# Substitutions in a nanobody against D-alanyl-D-alanine dipeptidase

The target is D-alanyl-D-alanine dipeptidase from Actinomycetes.

Target sequence: MILLSDRRISAIALGDTGEPMIDLREIPELRIDSRLADPAGAYAHLREGVAHRLLDAQRVLPDGLRLLIVEAYRPLRLQTTYFEDYKAELRTVHPGWDDDRLHTEASKYVSPPDVAPHSTGGTVDLTLCTEQGLELDMGTEVNASPLASADACFTGSPRISATAREHRDLLSIVLSGVGLVNYPTEWWHWSYGDRYWALQTRSAQTRYGPVASV

Starting nanobody, numbered sequentially along the chain: QVQLVESGGGPVEAGGSLRLSCAASGRTFSPWAMAWFRQAPGKEREFLSVLSLTVGLVSIADSVKGRFTMSRDPAKITVYLQMNGLKPEDTAVYYCAAAYRPARSGAGNEEYYRDWGQGTQVTVSS

A model of the two together, with the target as the first chain:
């Protein structure tokens, strides 16, 4: 299992195709959850090519099911705040962990700012729901932490029901089918063109670098 | 939106104990933190405690430290407030709240919490 704290991730060279960011709220076929909306609406922005991949994945889901997008673009300043706050909480409950251990364990749930996948516009947190908006049982809620879920948030965790496994496998099949890769400590985290994607696909560089603002 | 439902309130004699619970429904996101507040008649809402669901860290307001404790059900999004040594001045409506982002230093600030329950009445008789 390769974590976002791995030096092989940060070593990937940055390239950027220049694809524009688009507002997913303007795409009626995609369902966006507003509960994590930031005031500026950054959460709903994504690289155009990735949005088209989500539309392709949506089209091949079984009738009555939809993708439910939770968070896409995250500005780097916000990412930094989340990472440092989470690390500080971990330090309090694990006072014996050194800084390297804290960094590695924090990266399972909140990405380090220097490799921040959500800040590229190539990363999306999502789940499955019915046409009526009822979320499928995925074994944990989106954003369940490793500590709170006893690692059940890990995509391959054996600690989930057979029904939840089937639903995670469905999500994985349709998203992998359109070229996205999963971050294995977060079943909801999928990306294209960022550093994690480049390492997994053996690409020499990223397709998407950090986006300063939308 | 996540719906928060408090329970366990009611009348209790001074010196007694109550356990409040708050369940989150709506099967969406795990909150980053859940908190308890209270509001006595004619007073502003007062922060009591917060639990980080992310790591299990609990903070308790000084005014109730040693009498109130906060905990969670590890299997579901449910938090508890154990209230011991209750006094007539603890009479209030008790509210559960949930936040979905880390707070820098604002966990005692009502504006940090996006979702609130309807509240449960606690009445402490002398």
């Amino acid at each position: 299992m390769i974590l976002l704290s791995d030096r092989r991730i940060s070593a990937i060279a940055l390239g950027d195709t220049g694809e524009p960011m688009i507002d997913l709220r303007e795409i009626p076929e995609l369902r966006i959850d507003s509960r994590l909306a930031d005031p500026a609406g950054a959460y709903a922005h994504l690289r155009e090519g990735v949005a088209h991949r989500l539309l392709d994945a949506q089209r091949v889901l079984p009738d009555g099911l939809r993708l439910l997008i939770v968070e896409a673009y995250r500005p780097l300043r916000l990412q930094t705040t989340y990472f440092e706050d989470y690390k500080a909480e971990l330090r309090t409950v694990h006072p014996g962990w050194d800084d390297d251990r804290l960094h590695t364990e924090a990266s399972k749930y909140v990405s380090p700012p220097d490799v921040a996948p959500h800040s590229t516009g190539g990363t999306v947190d999502l789940t499955l729901c019915t046409e009526q908006g009822l979320e499928l049982d995925m074994g944990t809620e989106v954003n369940a932490s490793p500590l709170a879920s006893a690692d059940a948030c890990f995509t391959g965790s054996p600690r989930i029901s057979a029904t939840a496994r089937e639903h995670r496998d469905l999500l994985s099949i349709v998203l992998s089918g359109v070229g996205l890769v999963n971050y294995p400590t977060e079943w909801w985290h999928w990306s294209y063109g960022d550093r994690y994607w480049a390492l997994q696909t053996r690409s020499a560089q990223t397709r998407y670098g950090p986006v300063a603002s939308v | 939106q996540v719906q928060l439902v408090e329970s366990g309130g009611g009348p209790v004699e001074a010196g007694g104990s109550l356990r409040l619970s708050c369940a989150a429904s709506g099967r969406t996101f795990s909150p980053w933190a859940m908190a308890w507040f209270r509001q006595a008649p004619g007073k502003e809402r007062e922060f009591l405690s917060v639990l980080s669901l992310t790591v299990g860290l609990v903070s308790i307001a000084d005014s109730v430290k040693g009498r109130f404790t906060m905990s969670r059900d590890p299997a579901k999004i449910t938090v508890y407030l154990q209230m011991n040594g209750l006094k007539p001045e603890d009479t209030a409506v008790y509210y559960c709240a949930a936040a979905y982002r880390p707070a820098r230093s604002g966990a005692g600030n009502e504006e940090y919490y996006r979702d609130w329950g309807q509240g449960t009445q606690v009445t402490v008789s002398s």

None of these binders has been made or assayed; all structures and binding effects are predictions.

## Serine 105 to tyrosine

The mutant with serine 105 changed to tyrosine roughly matches the starting design in predicted binding. Neither side chain makes a lasting target contact from this CDR3 position, so the added ring seems to have nothing to grip. The starting design remains the running best.

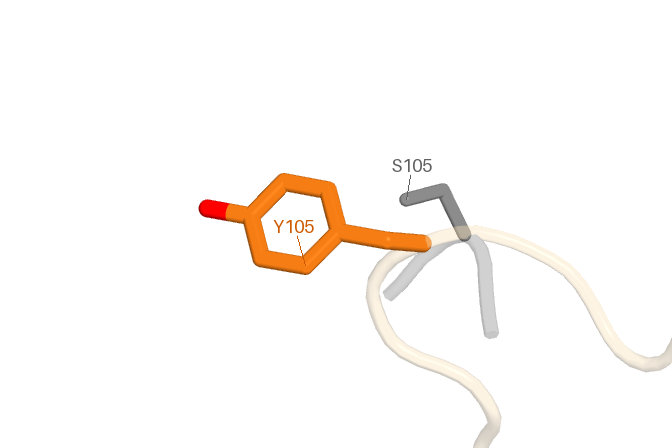
Serine 105 to tyrosine, with the old side chain gray and the new one orange; target residues, blue in other close-ups, are too distant to appear. Here and below, any dashes link polar atoms that lie close in one sampled model; the text goes by what most predictions agree on, which may be fewer bonds.

## Proline 102 to arginine

Changing proline 102 to arginine appears to compromise predicted binding. Pro102, in CDR3, rests against target Tyr82, whereas the arginine cannot be placed reliably. A compact, rigid ring may suit this aromatic surface better than a long, charged chain. Proline stays.

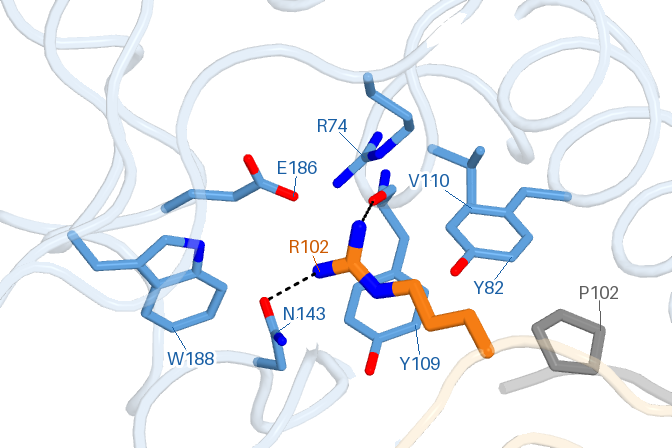
Proline 102 to arginine, with target residues including Arg74, Tyr82 and Tyr109.

## Serine 30 to proline and serine 52 to threonine

Serine 30 to proline with serine 52 to threonine is probably a neutral change for modelled binding. In CDR1, Pro30 settles against target Glu141 and Asn143, which serine only grazes. In CDR2, Thr52 preserves a hydroxyl and the hydrogen bond to target Glu89, while adding packing there. The extra contact brings no net benefit, and neither substitution is kept.

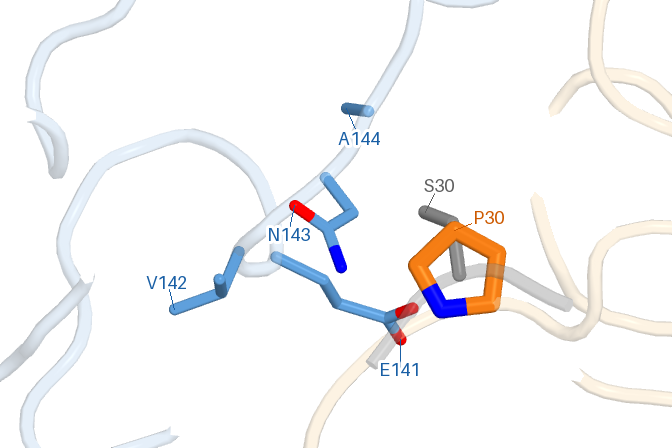
Serine 30 to proline, beside target Glu141, Val142, Asn143 and Ala144.

## Valine 55 to threonine and alanine 103 to valine

With valine 55 changed to threonine and alanine 103 to valine, the complex is predicted to be far tighter than with the running best. Val55, in CDR2, lies against target Glu89, Val93 and Leu147. Threonine has a similar shape but replaces a methyl with a hydroxyl, hydrogen-bonding to Glu89 and contacting target Tyr86.

Binder residue 103 only brushes target Asp85 before and after, although its CDR3 neighbors Arg104 and Ser105 gain contacts there. The new bond to Glu89 is a plausible cause of the gain, but this mutant cannot separate the substitutions. Both enter the running best.

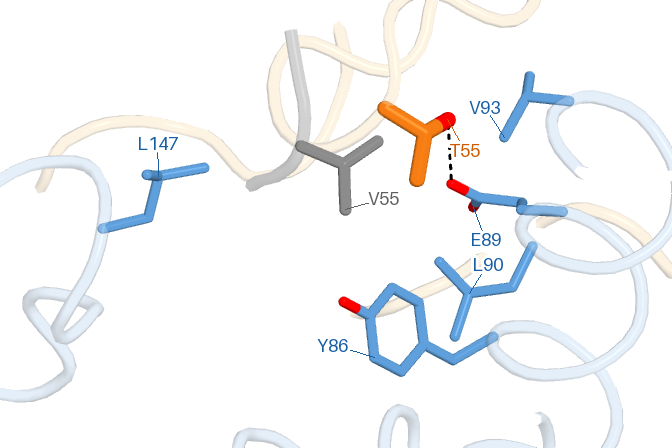
Valine 55 to threonine, with target Tyr86, Glu89, Leu90, Val93 and Leu147.

## Serine 105 to tyrosine, revisited

The binder is again changed from serine 105 to tyrosine, and no net effect on binding is predicted. Ser105 now hydrogen-bonds to target Asp85, while the tyrosine finds no stable partner. Gains elsewhere, including a hydrogen bond from binder Arg101 to target Tyr82, may offset the loss. The running best is unchanged.

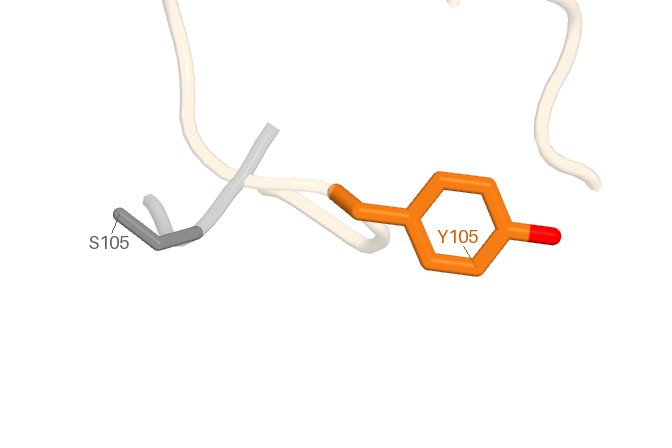
Serine 105 to tyrosine, with the old binder superimposed on the new pose and no target residue near enough to show.

## Threonine 54 to isoleucine and serine 105 to tyrosine

As a result of changing threonine 54 to isoleucine and serine 105 to tyrosine, predicted affinity increases. In CDR2, Thr54 touches target Tyr86; the larger, nonpolar isoleucine also reaches target Tyr109. At binder position 105, hydrogen bonding to target Asp85 gives way to packing and a hydrogen bond with target Glu89.

Because Tyr105 alone is neutral in the same background, the gain seems to require Ile54, perhaps through better coverage of the aromatic rings. The tyrosine may still contribute in its new arrangement. Both are carried forward.

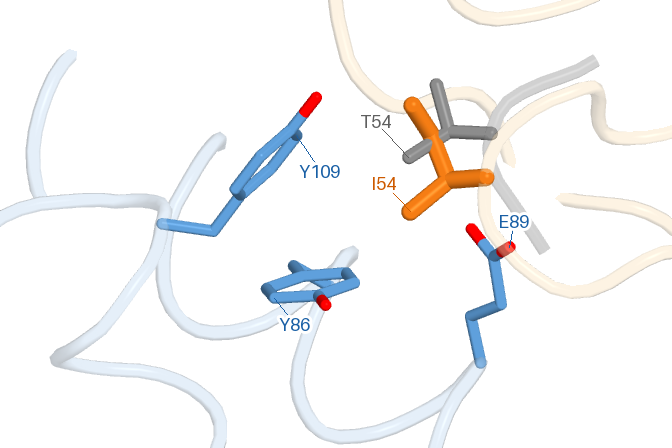
Threonine 54 to isoleucine, with target Tyr86, Glu89 and Tyr109.

## Proline 31 to leucine

The mutant with proline 31 changed to leucine outperforms the running best in predicted binding. Neither residue holds a target contact, but nearby binder Arg27 and Phe29 gain packing against target Glu141, and Phe29 against target Ala144. Proline restricts the backbone, so its removal may let CDR1 fit this target loop more closely. Leu31 is kept.

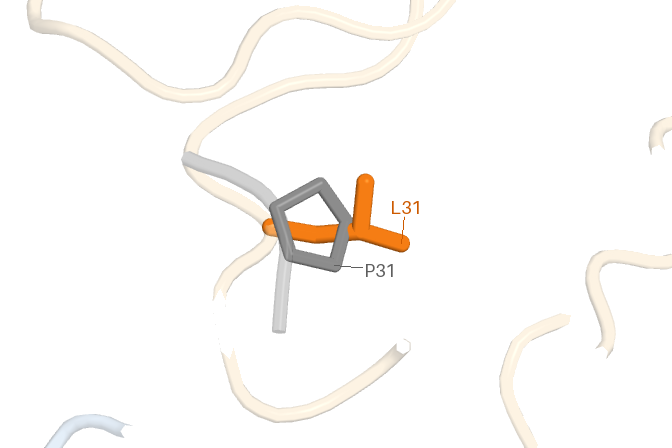
Proline 31 to leucine, with no target residue close enough to appear.

## Arginine 104 to phenylalanine

Changing arginine 104 to phenylalanine appears neutral for computed binding. Arg104 leans on target Asp85; Phe104 forms a backbone hydrogen bond to that residue and lies against target Glu89. Meanwhile, binder Tyr105 gains contacts with Asp85 but loses its hydrogen bond to Glu89. The exchange seems even, and arginine stays.

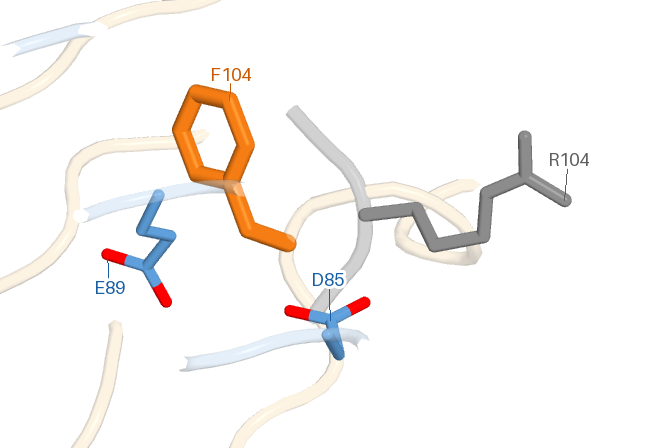
Arginine 104 to phenylalanine, with target Asp85 and Glu89.

## Tryptophan 32 to phenylalanine and arginine 114 to leucine

Tryptophan 32 to phenylalanine with arginine 114 to leucine is expected to give a worse binder. Trp32, in CDR1, nestles against target Tyr86, Tyr109 and Val110 and hydrogen-bonds to target Glu89. Phenylalanine, smaller and lacking the indole NH, retains only the tyrosine contacts.

In CDR3, Arg114 hydrogen-bonds to the target backbone at Arg35 and Ala37, which a leucine side chain cannot do. Binder Tyr105 also loses its bond to Glu89. Either substitution could be responsible, and both are discarded.

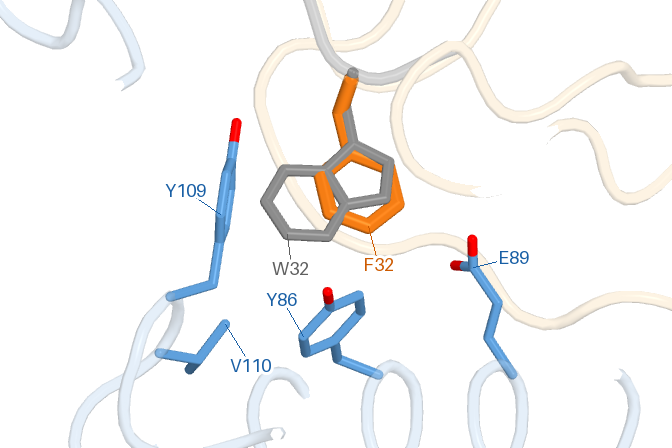
Tryptophan 32 to phenylalanine, with target Tyr86, Glu89, Tyr109 and Val110.

## Threonine 28 to leucine and serine 30 to tyrosine

With threonine 28 changed to leucine and serine 30 to tyrosine, the modelled complex is likely looser than with the running best. Both positions lose backbone hydrogen bonds to target Glu141. Leu28 only skims the target, although Tyr30 contacts target Asn143 and Ala144. Between them, binder Phe29 loses its backbone bonds to target Glu141 and Ser145. Added bulk at either position may displace CDR1, and neither substitution is kept.

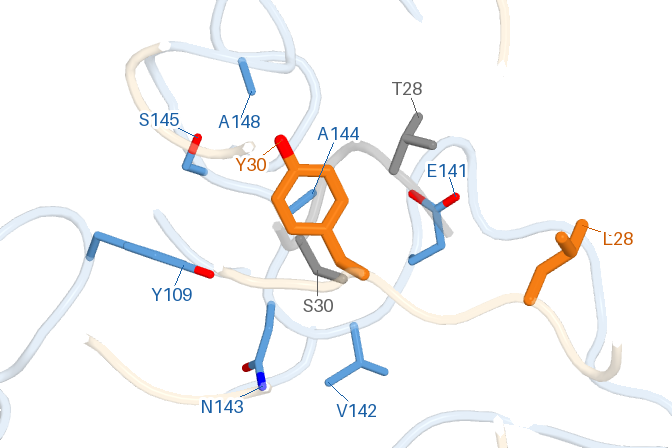
Threonine 28 to leucine and serine 30 to tyrosine, with target residues including Glu141, Asn143, Ala144 and Ser145.

## Threonine 55 to valine

The binder is changed from threonine 55 back to valine, and a large impairment of binding is predicted. Valine still touches target Glu89 and adds contact with target Val93, but the hydrogen bond to Glu89 disappears. Since the side chains are nearly the same size, this reversal points to the hydroxyl and supports Thr55 as a major source of the earlier gain. Threonine stays.

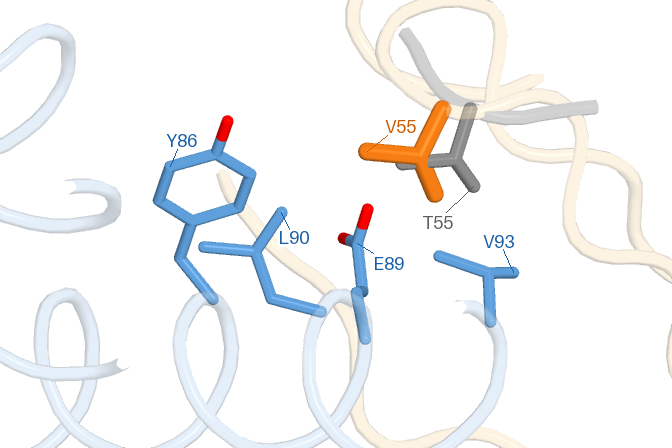
Threonine 55 to valine, with target Tyr86, Glu89, Leu90 and Val93.

## Arginine 27 to lysine

When arginine 27 is changed to lysine, predicted affinity holds. Either CDR1 residue forms a salt bridge with target Glu135, touches target Glu141 and sits near the like charge of target Arg35. The two long, positive side chains seem interchangeable here, and the running best retains arginine.

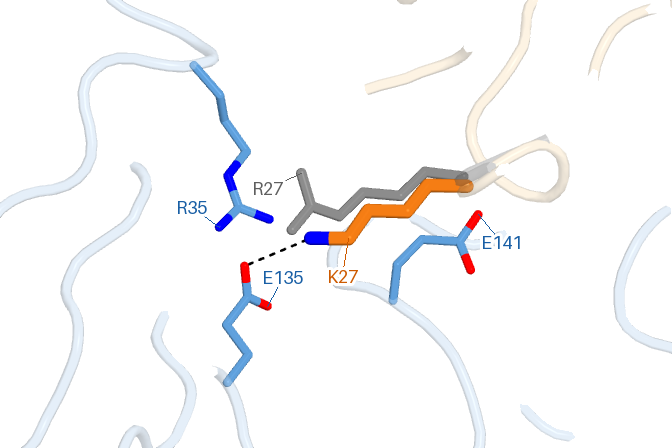
Arginine 27 to lysine, with target Arg35, Glu135 and Glu141.

## Leucine 57 to isoleucine

The mutant with leucine 57 changed to isoleucine underperforms the running best in predicted binding. Both isomers contact target Glu89, Thr92 and Val93 from CDR2, so their own contacts do not explain the result. Binder Trp32 does lose its packing against target Tyr109, suggesting that the different branching may disturb the fit indirectly. Leucine stays.

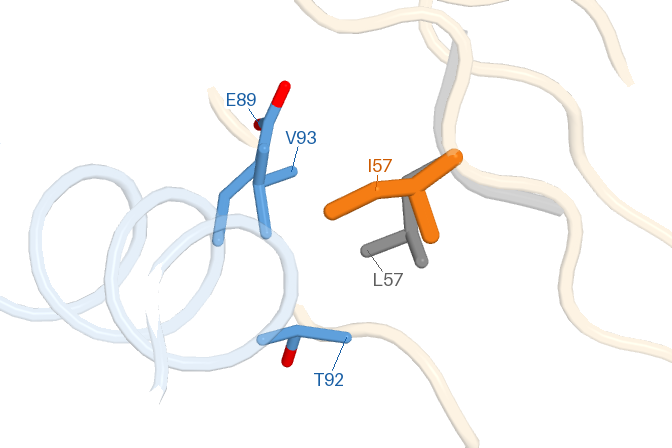
Leucine 57 to isoleucine, with target Glu89, Thr92 and Val93.

## Arginine 104 to glutamate

Changing arginine 104 to glutamate appears to weaken predicted binding. Arginine rests against target Asp85, while glutamate scarcely meets it. Because uncharged phenylalanine is tolerated here, repulsion between carboxylates is a likelier explanation than a need for positive charge. The substitution is dropped.

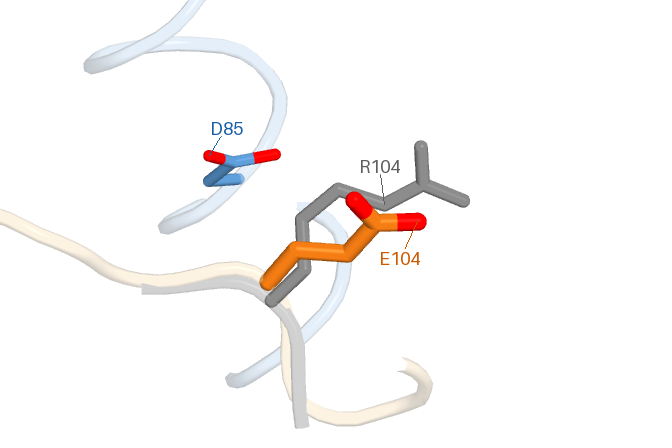
Arginine 104 to glutamate, beside target Asp85.

## Serine 30 to aspartate and arginine 101 to tyrosine

Serine 30 to aspartate with arginine 101 to tyrosine is expected to give a far worse binder. Neither new residue can be located with confidence, so any explanation rests on the old contacts. Arg101, in CDR3, forms a salt bridge with target Glu71 and lies against target Leu36 and Tyr82; tyrosine cannot supply that charge. Binder Ser30 makes a backbone hydrogen bond to target Glu141, which might repel an aspartate. The effects cannot be separated, and neither substitution is kept.

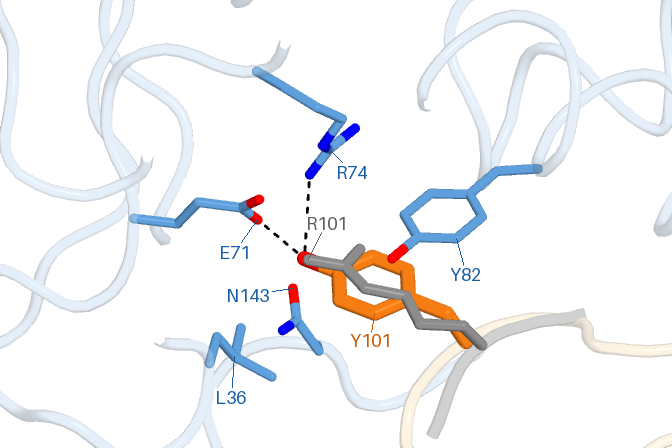
Arginine 101 to tyrosine, with target Leu36, Glu71, Arg74, Tyr82 and Asn143.

## Tyrosine 112 to isoleucine

With tyrosine 112 changed to isoleucine, the predicted complex is likely looser than with the running best. Tyr112 only grazes target Asp85, and isoleucine makes no lasting contact. However, binder Tyr105 lets go of target Glu89, and binder Arg114 loses its bond to the backbone of target Arg35. Tyr112 may therefore help hold CDR3 in shape. It is retained.

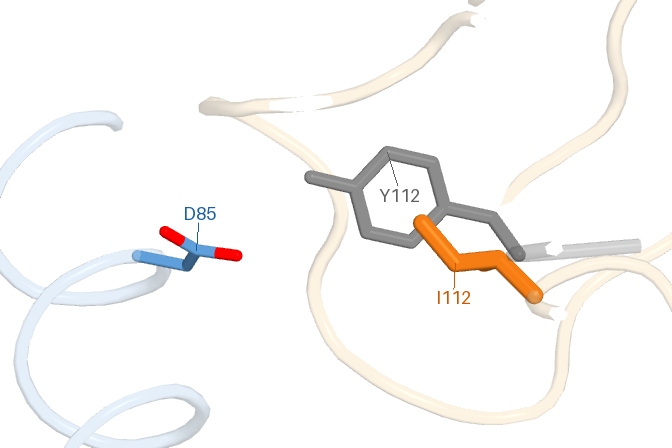
Tyrosine 112 to isoleucine, near target Asp85.

## The final design

The best design combines proline 31 to leucine, threonine 54 to isoleucine, valine 55 to threonine, alanine 103 to valine and serine 105 to tyrosine. It is predicted to bind far better than the starting nanobody, and its interface is modelled with confidence.

Final sequence: QVQLVESGGGPVEAGGSLRLSCAASGRTFSLWAMAWFRQAPGKEREFLSVLSLITGLVSIADSVKGRFTMSRDPAKITVYLQMNGLKPEDTAVYYCAAAYRPVRYGAGNEEYYRDWGQGTQVTVSS

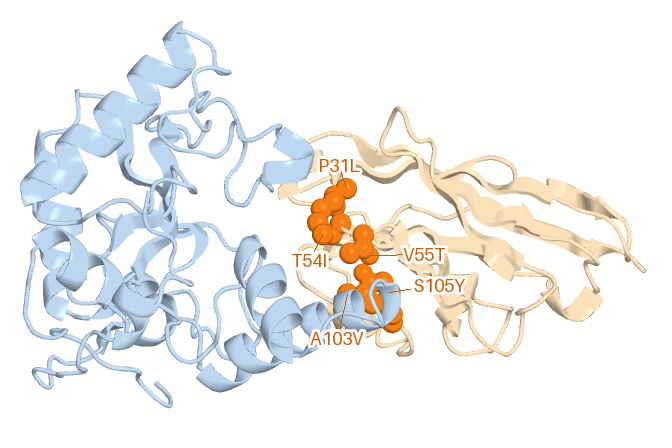
The final complex, with the target pale blue, the binder pale orange and the side chains that differ from the start as orange spheres.

## What this target wants from a binder

The predictions favor hydrogen-bond donors around Glu89, on a target helix. Binder Trp32, Ser52, Thr55 and Tyr105 fill this role, with the clearest evidence for the small, hydroxyl-bearing Thr55. Nonpolar packing surrounds them: binder Trp32 and Ile54 cover target Tyr86 and Tyr109, Leu57 meets target Thr92 and Val93, and compact Pro102 rests on target Tyr82.

Positive side chains serve elsewhere, with binder Arg101 at target Glu71, Arg114 at the target backbone around Arg35, and arginine or lysine at binder position 27 facing target Glu135. Backbone bonding to target Glu141 appears to suit small residues at binder positions 28 and 30, flanking Phe29. Binder Leu31 and Tyr112 seem to help indirectly.

The predictions disfavor valine at binder position 55, isoleucine at 57 or 112, arginine at 102 and glutamate at 104. On the less specific evidence of paired substitutions, they also discourage bulky residues at 28 and 30, an acid at 30, and replacing Trp32, Arg101 or Arg114.